Researcher: The target is a bacterial HIT domain-containing protein: MSGGNCPFCDLSLMEGQEIVLENSFCRFLMMPQEVLKGSGVIVPIEHRETVFELTPEEWRATQDLLTEAKSLLDREFSPDGYNIGWNAGGTGGQHIPHTHLHVIPRFADEPYAGKGIRHWLKSPDNRRPDSENKLN

The starting binder is an antibody Fv: VH: EVQLVESGGGLVQPGGSLRLSCAASGFTDNNYHLHWVRQAPGKGLEWVAKIHMYVGVAYYADSVKGRFTISADTSKNTAYLQMNSLRAEDTAVYYCSRELKLGRWFSLVYWGQGTLVTVSS VL: DIQMTQSPSSLSASVGDRVTITCRASQDISDGLAWYQQKPGKAPKLLIYSADNLQSGVPSRFSGSRSGTDFTLTISSLQPEDFATYYCQQNFDYSSSTFGQGTKVEIK

Folding the sequences together gives this model.
């Protein structure tokens, strides 16, 4: 049963997780955070493993709920910016196989303010073996 | 003892403005949408707009976009419908309604009594 | 934009008759359809949600069904208090909603 061990299908599996906003196809979930305060995820109610499996209705519902989530986070936290994105597949950093759109409010007083999601991935230490000289 | 009360209807000339109110009582939270639905005399129901009562995000029917603005005062559990550039076809009884999630979908369960808006020279 | 085509626009029937009202959606809306009853001078009242689930307090003579994009409200044995106008509503689309044109049921 693909949803039986999924904390986004069975919300009781992750203590402290709350449904903060909901529409017909998606939920905005939050947990207490110390470093990335206000961070949450938008998930489809149906179990979809990656973002590429979202239906057209789920895509639209995700967009609608993101708009509501931004208004909520603006009101509650007054952030200075956001990182918004999916990790898809284990190599992309997805650790729960139920797709979830990260919504991460960012603040100008963070030590890492101004560093986006690509900053750490572009480290020379992340170079693939043998990729440097291929056709480019 | 859930109750929705509309007010603010009346007679207005074409091109005029009017503001409707919907006061909600008997609800335990504001994490829901309030809707406006209108009905022209002798005609059917037409969905107009909705707003999330806590976060203030609004959605509109195409027929009213750009002319109507829905807003919410969370502290008073009251939604407002600001109607500008009114036309004769906006003449209707305006109902407010609160949705309830029944199964997968949000259905209009609680309704007010309606308030009449007449747009006429 | 999802259009709901409701038929007939009106009908007359006798107490005890079976009455059938239909709605067709312009696209697939799953079971995201509700039925409402409205009596003259009153606000609408929810009868059926999710196409075929009876709302609390609604008599069992009311039922709903779905076949693809075709939806049906049935009153199995019409009663004098069922004189009203009936509306379908798609609530599949979260950002908007659409009602059918309505069906006026008149008791002979």
């Amino acid at each position: 049963m693909s949803g039986g061990n999924c904390p986004f299908c069975d919300l009781s599996l992750m203590e402290g997780q709350e449904i903060v906003l909901e529409n017909s196809f998606c939920r905005f979930l939050m947990m207490p955070q110390e470093v990335l305060k206000g961070s949450g995820v938008i998930v489809p109610i149906e179990h979809r493993e990656t973002v590429f499996e979202l239906t057209p209705e789920e895509w639209r519902a995700t967009q609608d709920l993101l708009t509501e989530a931004k208004s909520l986070l603006d009101r509650e936290f007054s952030p200075d910016g956001y990182n918004i994105g999916w990790n898809a597949g284990g190599t992309g950093g997805q650790h729960i196989p139920h797709t979830h759109l990260h919504v991460i409010p960012r603040f100008a007083d963070e030590p890492y303010a101004g560093k986006g999601i690509r900053h750490w991935l572009k480290s020379p230490d992340n170079r693939r073996p043998d990729s440097e000289n291929k056709l480019n | 003892e859930v109750q929705l009360v509309e007010s603010g209807g009346g007679l207005v000339q074409p091109g005029g403005s009017l503001r409707l109110s919907c006061a909600a009582s008997g609800f335990t939270d504001n994490n829901y949408h309030l809707h406006w639905v209108r009905q022209a005399p002798g005609k059917g129901l037409e969905w107009v707009a909705k707003i999330h009562m806590y976060v203030g995000v609004a959605y509109y029917a195409d027929s009213v976009k750009g002319r109507f603005t829905i807003s919410a005062d969370t502290s008073k559990n009251t939604a407002y419908l600001q109607m500008n550039s009114l036309r004769a076809e906006d003449t209707a009884v305006y109902y407010c309604s609160r949705e309830l999630k029944l199964g997968r979908w949000f259905s209009l369960v609680y309704w007010g009594q309606g308030t009449l808006v007449t747009v006429s020279s | 934009d999802i259009q709901m085509t409701q038929s007939p626009s009106s009908l007359s029937a006798s107490v005890g008759d079976r009455v059938t009202i239909t709605c067709r959606a312009s696209q697939d809306i799953s079971d995201g359809l509700a039925w409402y009853q409205q009596k003259p001078g009153k606000a609408p009242k929810l009868l059926i949600y999710s196409a075929d689930n009876l709302q609390s307090g609604v008599p069992s003579r009311f039922s709903g069904s779905r076949s693809g994009t075709d939806f049906t409200l049935t009153i199995s044995s019409l009663q004098p208090e069922d004189f009203a106008t009936y509306y379908c509503q798609q609530n599949f689309d979260y950002s908007s909603s659409t009602f059918g044109q309505g069906t006026k049921v008149e008791i002979k």

How does it sit?

Modeller: Its heavy chain (HC) lays CDR-H2 along the target helix bearing Asp64, Glu68 and Arg75, while CDR-H3 covers the strand and loop from Glu22 to Phe25. The light chain (LC) spans both patches with CDR-L3. Binder residues carry HC or LC, all others are the target's, and numbering is sequential along each chain. Every structure and outcome here is computed, not measured.

Researcher: HC Phe106, in CDR-H3, rests against Asn23. Does HC p.Phe106Val retain less affinity than the starting design?

Modeller: Yes, it is predicted to retain far less. No reliable pose emerges, but valine may be too short to replace the ring.

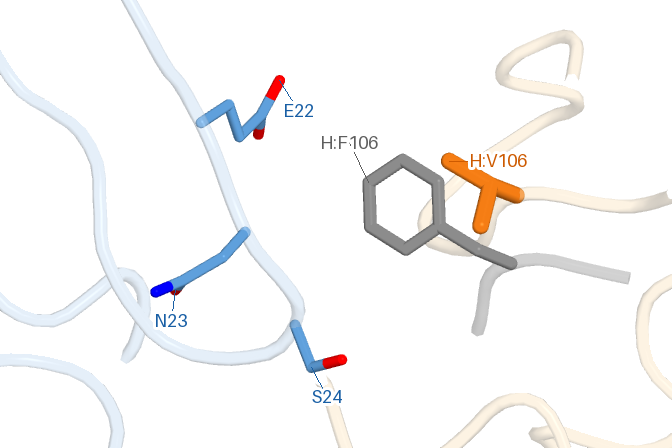
HC p.Phe106Val, with the old side chain gray, the new one orange and target Glu22, Asn23 and Ser24 blue. The close-ups each come from a single predicted structure, whose polar contacts are dashed; the text follows the consensus of the predictions, so the two can differ.

Researcher: Should HC p.Phe106Pro, at that same Asn23 contact, bind worse than the start?

Modeller: Yes, far worse, by prediction. Its placement is uncertain; proline removes the aromatic surface and could also distort the loop.

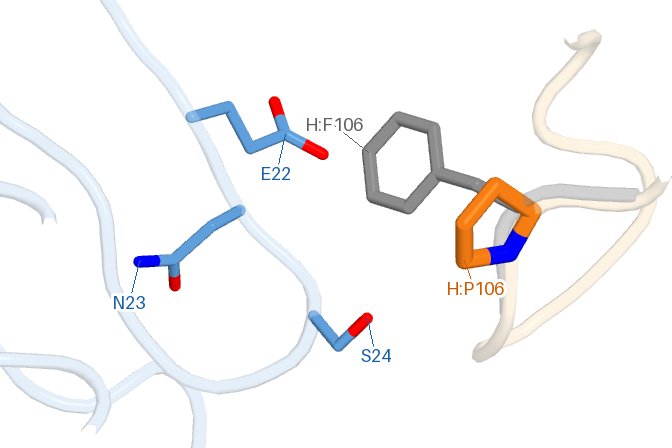
HC p.Phe106Pro overlaid on the earlier pose, near target Glu22 to Ser24.

Researcher: HC Val57, in CDR-H2, touches Thr67 and Glu68. How would binding shift with HC p.Val57Tyr?

Modeller: It is expected to weaken sharply. The contacts are unresolved, though tyrosine is plausibly too bulky so close to the helix.

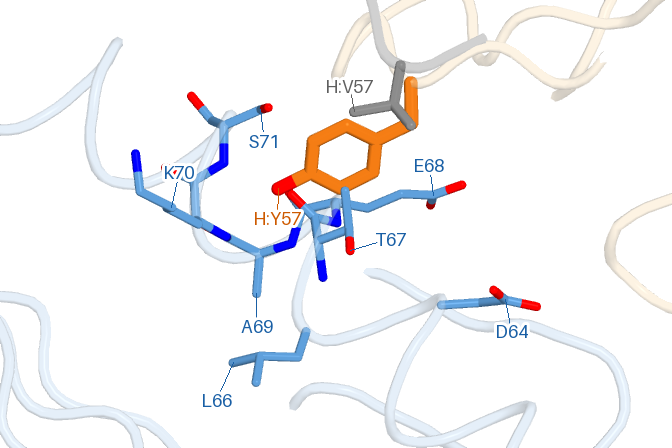
HC p.Val57Tyr overlaid on the earlier pose, near target Thr67, Glu68 and Ser71.

Researcher: Back at the ring beside Asn23, does HC p.Phe106Ser retain less affinity than the start?

Modeller: Yes, far less is predicted, with no dependable pose. A small polar serine probably cannot supply the ring's packing.

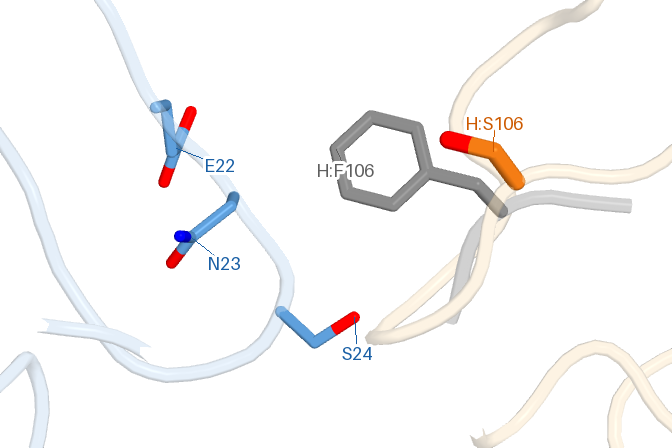
HC p.Phe106Ser beside target Glu22, Asn23 and Ser24.

Researcher: HC Arg104, in CDR-H3, lies against Ser24 and Phe25, hydrogen-bonds to Ser24's backbone and forms a salt bridge with Glu46. Should HC p.Arg104Phe bind worse?

Modeller: Yes, modelled binding falls far below the start. The geometry is unclear, but phenylalanine can provide neither polar interaction, which likely matters.

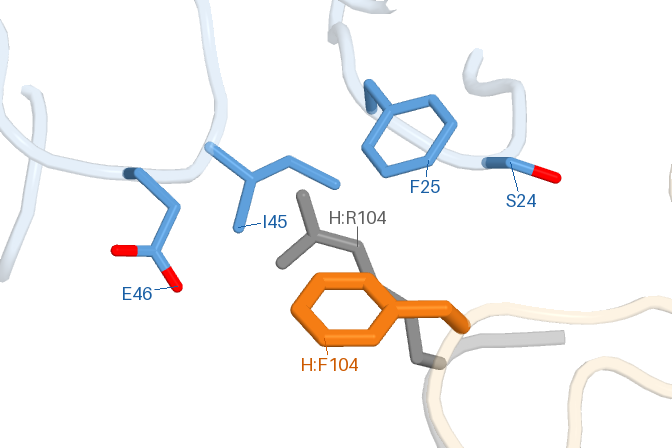
HC p.Arg104Phe with target Ser24, Phe25, Ile45 and Glu46.

Researcher: HC Val55, in CDR-H2, nestles against Glu68 and Leu72. How would binding shift with HC p.Val55Leu?

Modeller: It is predicted to weaken greatly. Without a trustworthy pose, I can only infer that the longer leucine fits poorly despite being similarly hydrophobic.

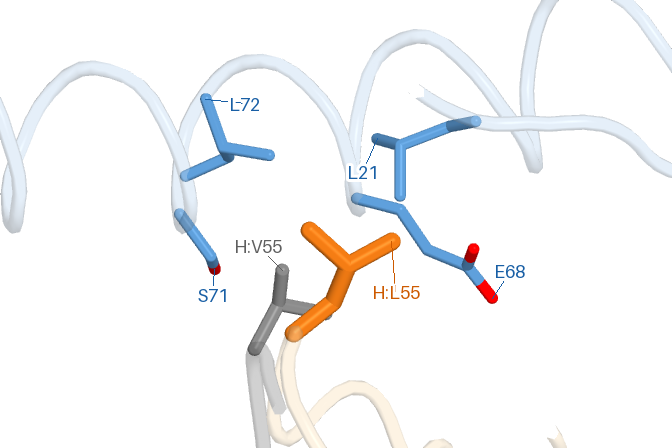
HC p.Val55Leu overlaid on the earlier pose, near target Leu21, Glu68, Ser71 and Leu72.

Researcher: HC Tyr59, in CDR-H2, touches Asp64 and hydrogen-bonds to Glu68. Does HC p.Tyr59Phe retain less affinity?

Modeller: Yes, far less in the prediction, so the start remains the best design so far. The pose is unsettled, but only the hydroxyl is removed, suggesting that its bond to Glu68 is important.

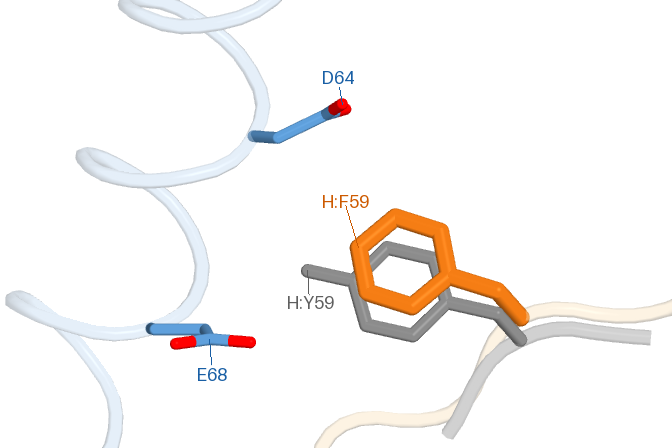
HC p.Tyr59Phe with target Asp64 and Glu68.

Researcher: HC Lys101, in CDR-H3, leans on Glu22 and forms a salt bridge with it. Should HC p.Lys101Arg bind worse?

Modeller: No, it is predicted to bind better, and later rounds build on it. Arginine keeps both interactions and adds a hydrogen bond to Asn23's backbone, while HC Arg104 stops packing against Ser24. The broad guanidinium group probably helps by reaching the acid and the backbone together.

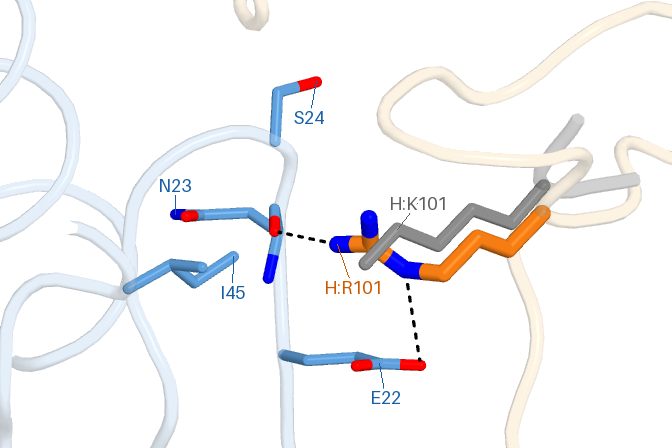
HC p.Lys101Arg with target Glu22, Asn23, Ser24 and Ile45.

Researcher: HC Trp105, in CDR-H3, covers Ser24 and Phe25. How would binding shift with HC p.Trp105Asp?

Modeller: It is expected to drop far below the best design so far. Aspartate hydrogen-bonds to Ser24, and contacts rearrange elsewhere, with HC Val57 leaving Thr67 and HC Tyr59 leaving Asp64. The new bond apparently cannot replace a large ring against Phe25.

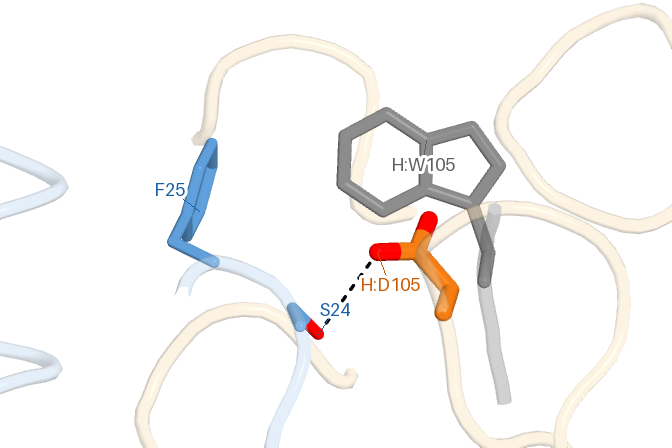
HC p.Trp105Asp with target Ser24 and Phe25.

Researcher: LC Asp93, in CDR-L3, pairs with Arg60 in the starting design but has no stable target contact in the best design so far. Does LC p.Asp93Glu retain less affinity?

Modeller: Yes, it is computed to retain less. Glutamate finds no lasting partner either. LC Tyr94 gains packing against Glu68 and HC Phe106 loses Ser24, but these shifts do not clearly explain the decline.

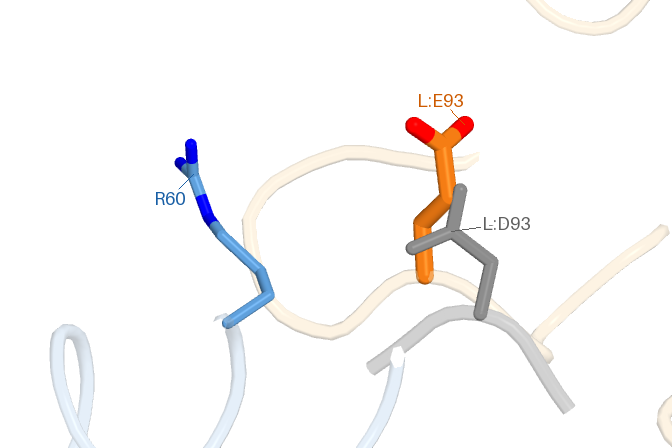
LC p.Asp93Glu with target Arg60.

Researcher: HC Tyr54, in CDR-H2, lies against Arg75, hydrogen-bonds to it through its own backbone and also bonds to Glu76. Should HC p.Tyr54Arg bind worse?

Modeller: Yes, far worse in the model. Arginine keeps the backbone bond, forms a salt bridge with Glu76 and bonds to Val20's backbone. However, packing against Arg75 disappears, as does some at Asp64, Glu22 and Ser24. Those losses may outweigh the new polar contacts.

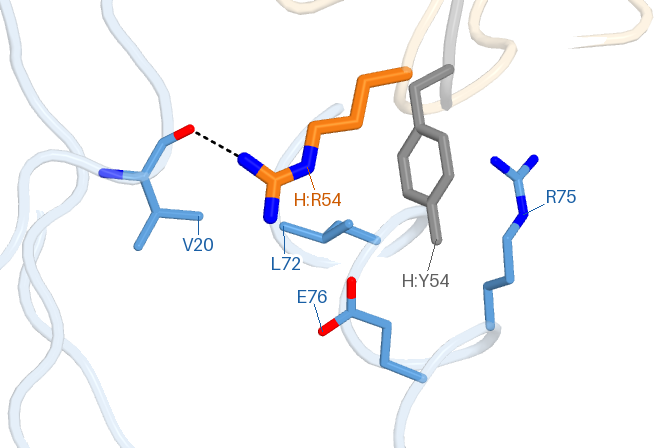
HC p.Tyr54Arg with target Val20, Leu72, Arg75 and Glu76.

Researcher: HC Phe106 now spans Glu22, Asn23 and Ser24. How would binding shift with HC p.Phe106His?

Modeller: Predicted binding weakens greatly. Histidine touches only Asn23, and among other shifts HC Arg104 loses its bond to Ser24's backbone. Aromaticity alone seems insufficient: the site probably suits phenylalanine's larger, nonpolar face, which valine, proline and serine also lack.

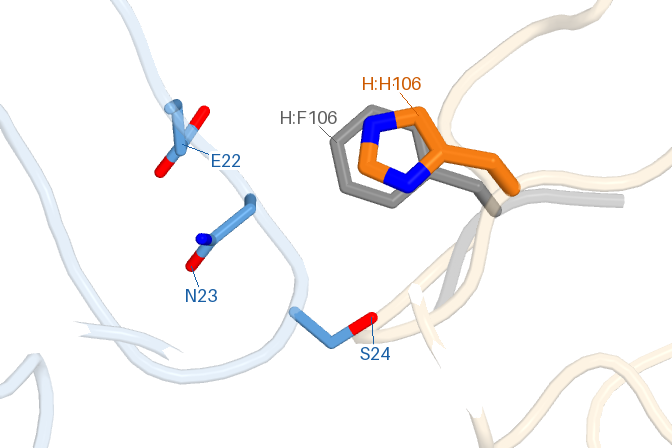
HC p.Phe106His with target Glu22, Asn23 and Ser24.

Researcher: LC Asp93 still lacks a steady partner. Does LC p.Asp93Ala retain less affinity?

Modeller: No, predicted affinity is about the same, and aspartate stays. Alanine makes no lasting contact either. The charge appears dispensable, so glutamate's penalty may come from its length.

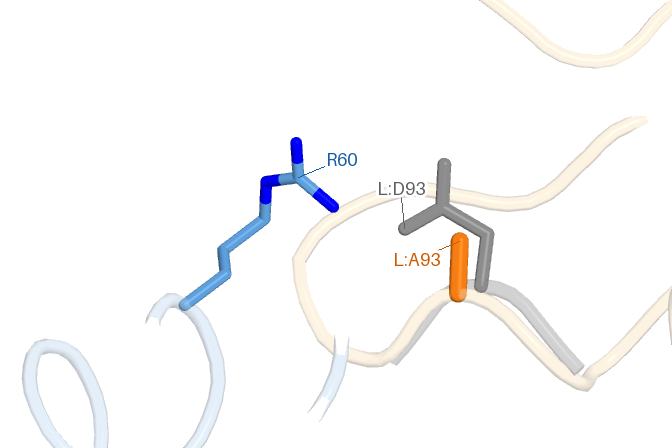
LC p.Asp93Ala with target Arg60.

Researcher: Should HC p.Tyr54Glu, replacing the tyrosine that meets Arg75 and Glu76, bind worse than the best design so far?

Modeller: Yes, it is expected to bind far worse. No convincing pose appears. Glutamate might repel Glu76, but since arginine also fares badly, losing the ring is the likelier shared cause.

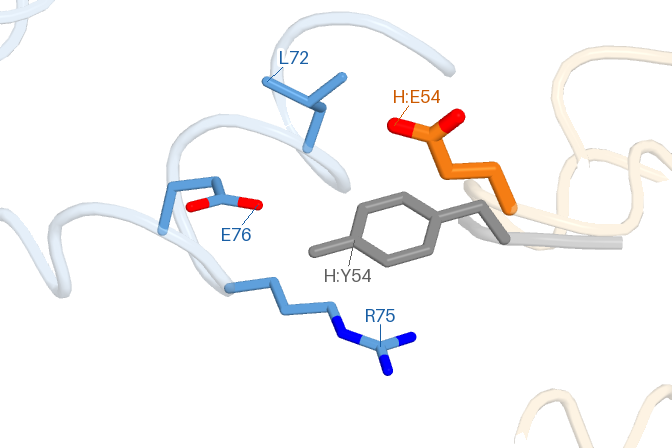
HC p.Tyr54Glu overlaid on the earlier pose, near target Leu72, Arg75 and Glu76.

Researcher: LC Tyr94, in CDR-L3, touches Asn23, Ser24 and Asp64 and hydrogen-bonds to Glu68. How would binding shift with LC p.Tyr94Thr?

Modeller: It is predicted to strengthen, so this substitution is carried forward. Threonine gives up the Glu68 bond, bonds to Asp64 and settles against Asn23, Phe25 and Ala61. The backbone of HC Val55 also gains a bond to Ser71. A compact hydroxyl-bearing residue may fit better between the target's loop and helix.

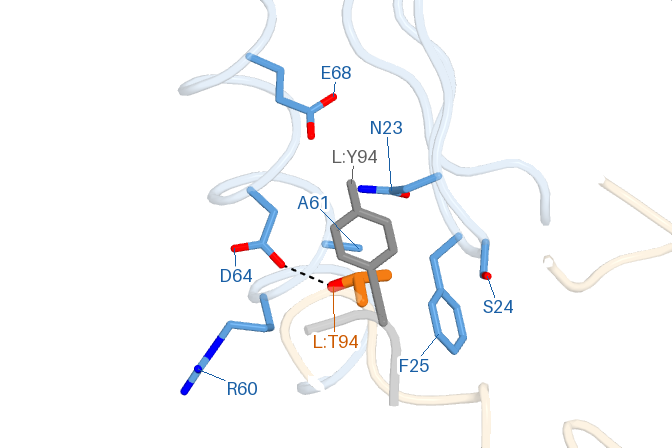
LC p.Tyr94Thr with target Asn23, Phe25, Ala61, Asp64 and Glu68.

Researcher: With LC Thr94 bonded to Asp64 in that niche, does LC p.Thr94Gln retain less affinity?

Modeller: Yes, it is modelled to retain less, so threonine stays. Glutamine keeps Asn23 and Phe25 and bonds to Ser24's side chain and backbone, but loses Ala61 and Asp64. Threonine's hold on the helix seems worth more than extra bonds to the loop.

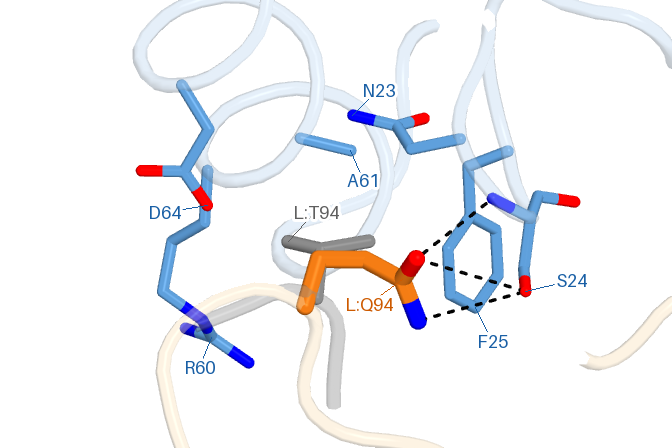
LC p.Thr94Gln with target Asn23, Ser24, Phe25, Ala61 and Asp64.

Researcher: Which design is best overall?

Modeller: HC p.Lys101Arg + LC p.Tyr94Thr, which has a confidently modelled interface and is predicted to bind far better than the start: VH: EVQLVESGGGLVQPGGSLRLSCAASGFTDNNYHLHWVRQAPGKGLEWVAKIHMYVGVAYYADSVKGRFTISADTSKNTAYLQMNSLRAEDTAVYYCSRELRLGRWFSLVYWGQGTLVTVSS VL: DIQMTQSPSSLSASVGDRVTITCRASQDISDGLAWYQQKPGKAPKLLIYSADNLQSGVPSRFSGSRSGTDFTLTISSLQPEDFATYYCQQNFDTSSSTFGQGTKVEIK

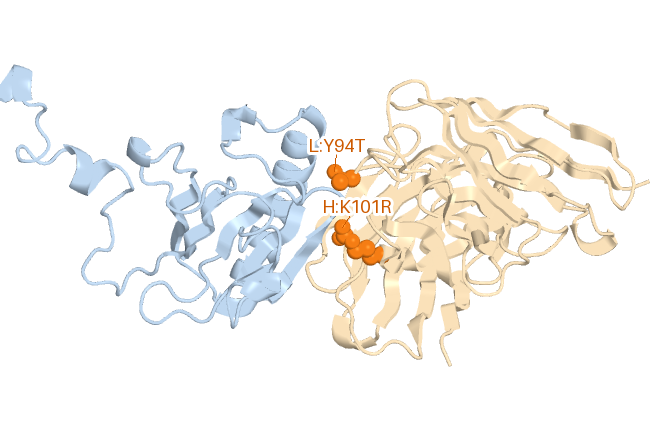
The final complex, target pale blue and binder pale orange, with side chains that differ from the start as orange spheres.

Researcher: What does this target want from a binder?

Modeller: Around Glu22 to Phe25, the predictions favor large hydrophobic rings at HC Trp105 and HC Phe106, with HC Arg101 and HC Arg104 pairing with Glu22 and Glu46 while bonding to the target's backbone. Along the helix, they favor HC Tyr54's ring against Arg75, compact HC Val55 and HC Val57, and hydroxyls from HC Tyr59 to Glu68 and LC Thr94 to Asp64. LC position 93 tolerates alanine better than glutamate.

They argue against enlarging those valines, removing HC Tyr59's hydroxyl or HC Arg104's polar group, and trading the heavy chain's packing rings for small or charged residues, even when new polar bonds appear.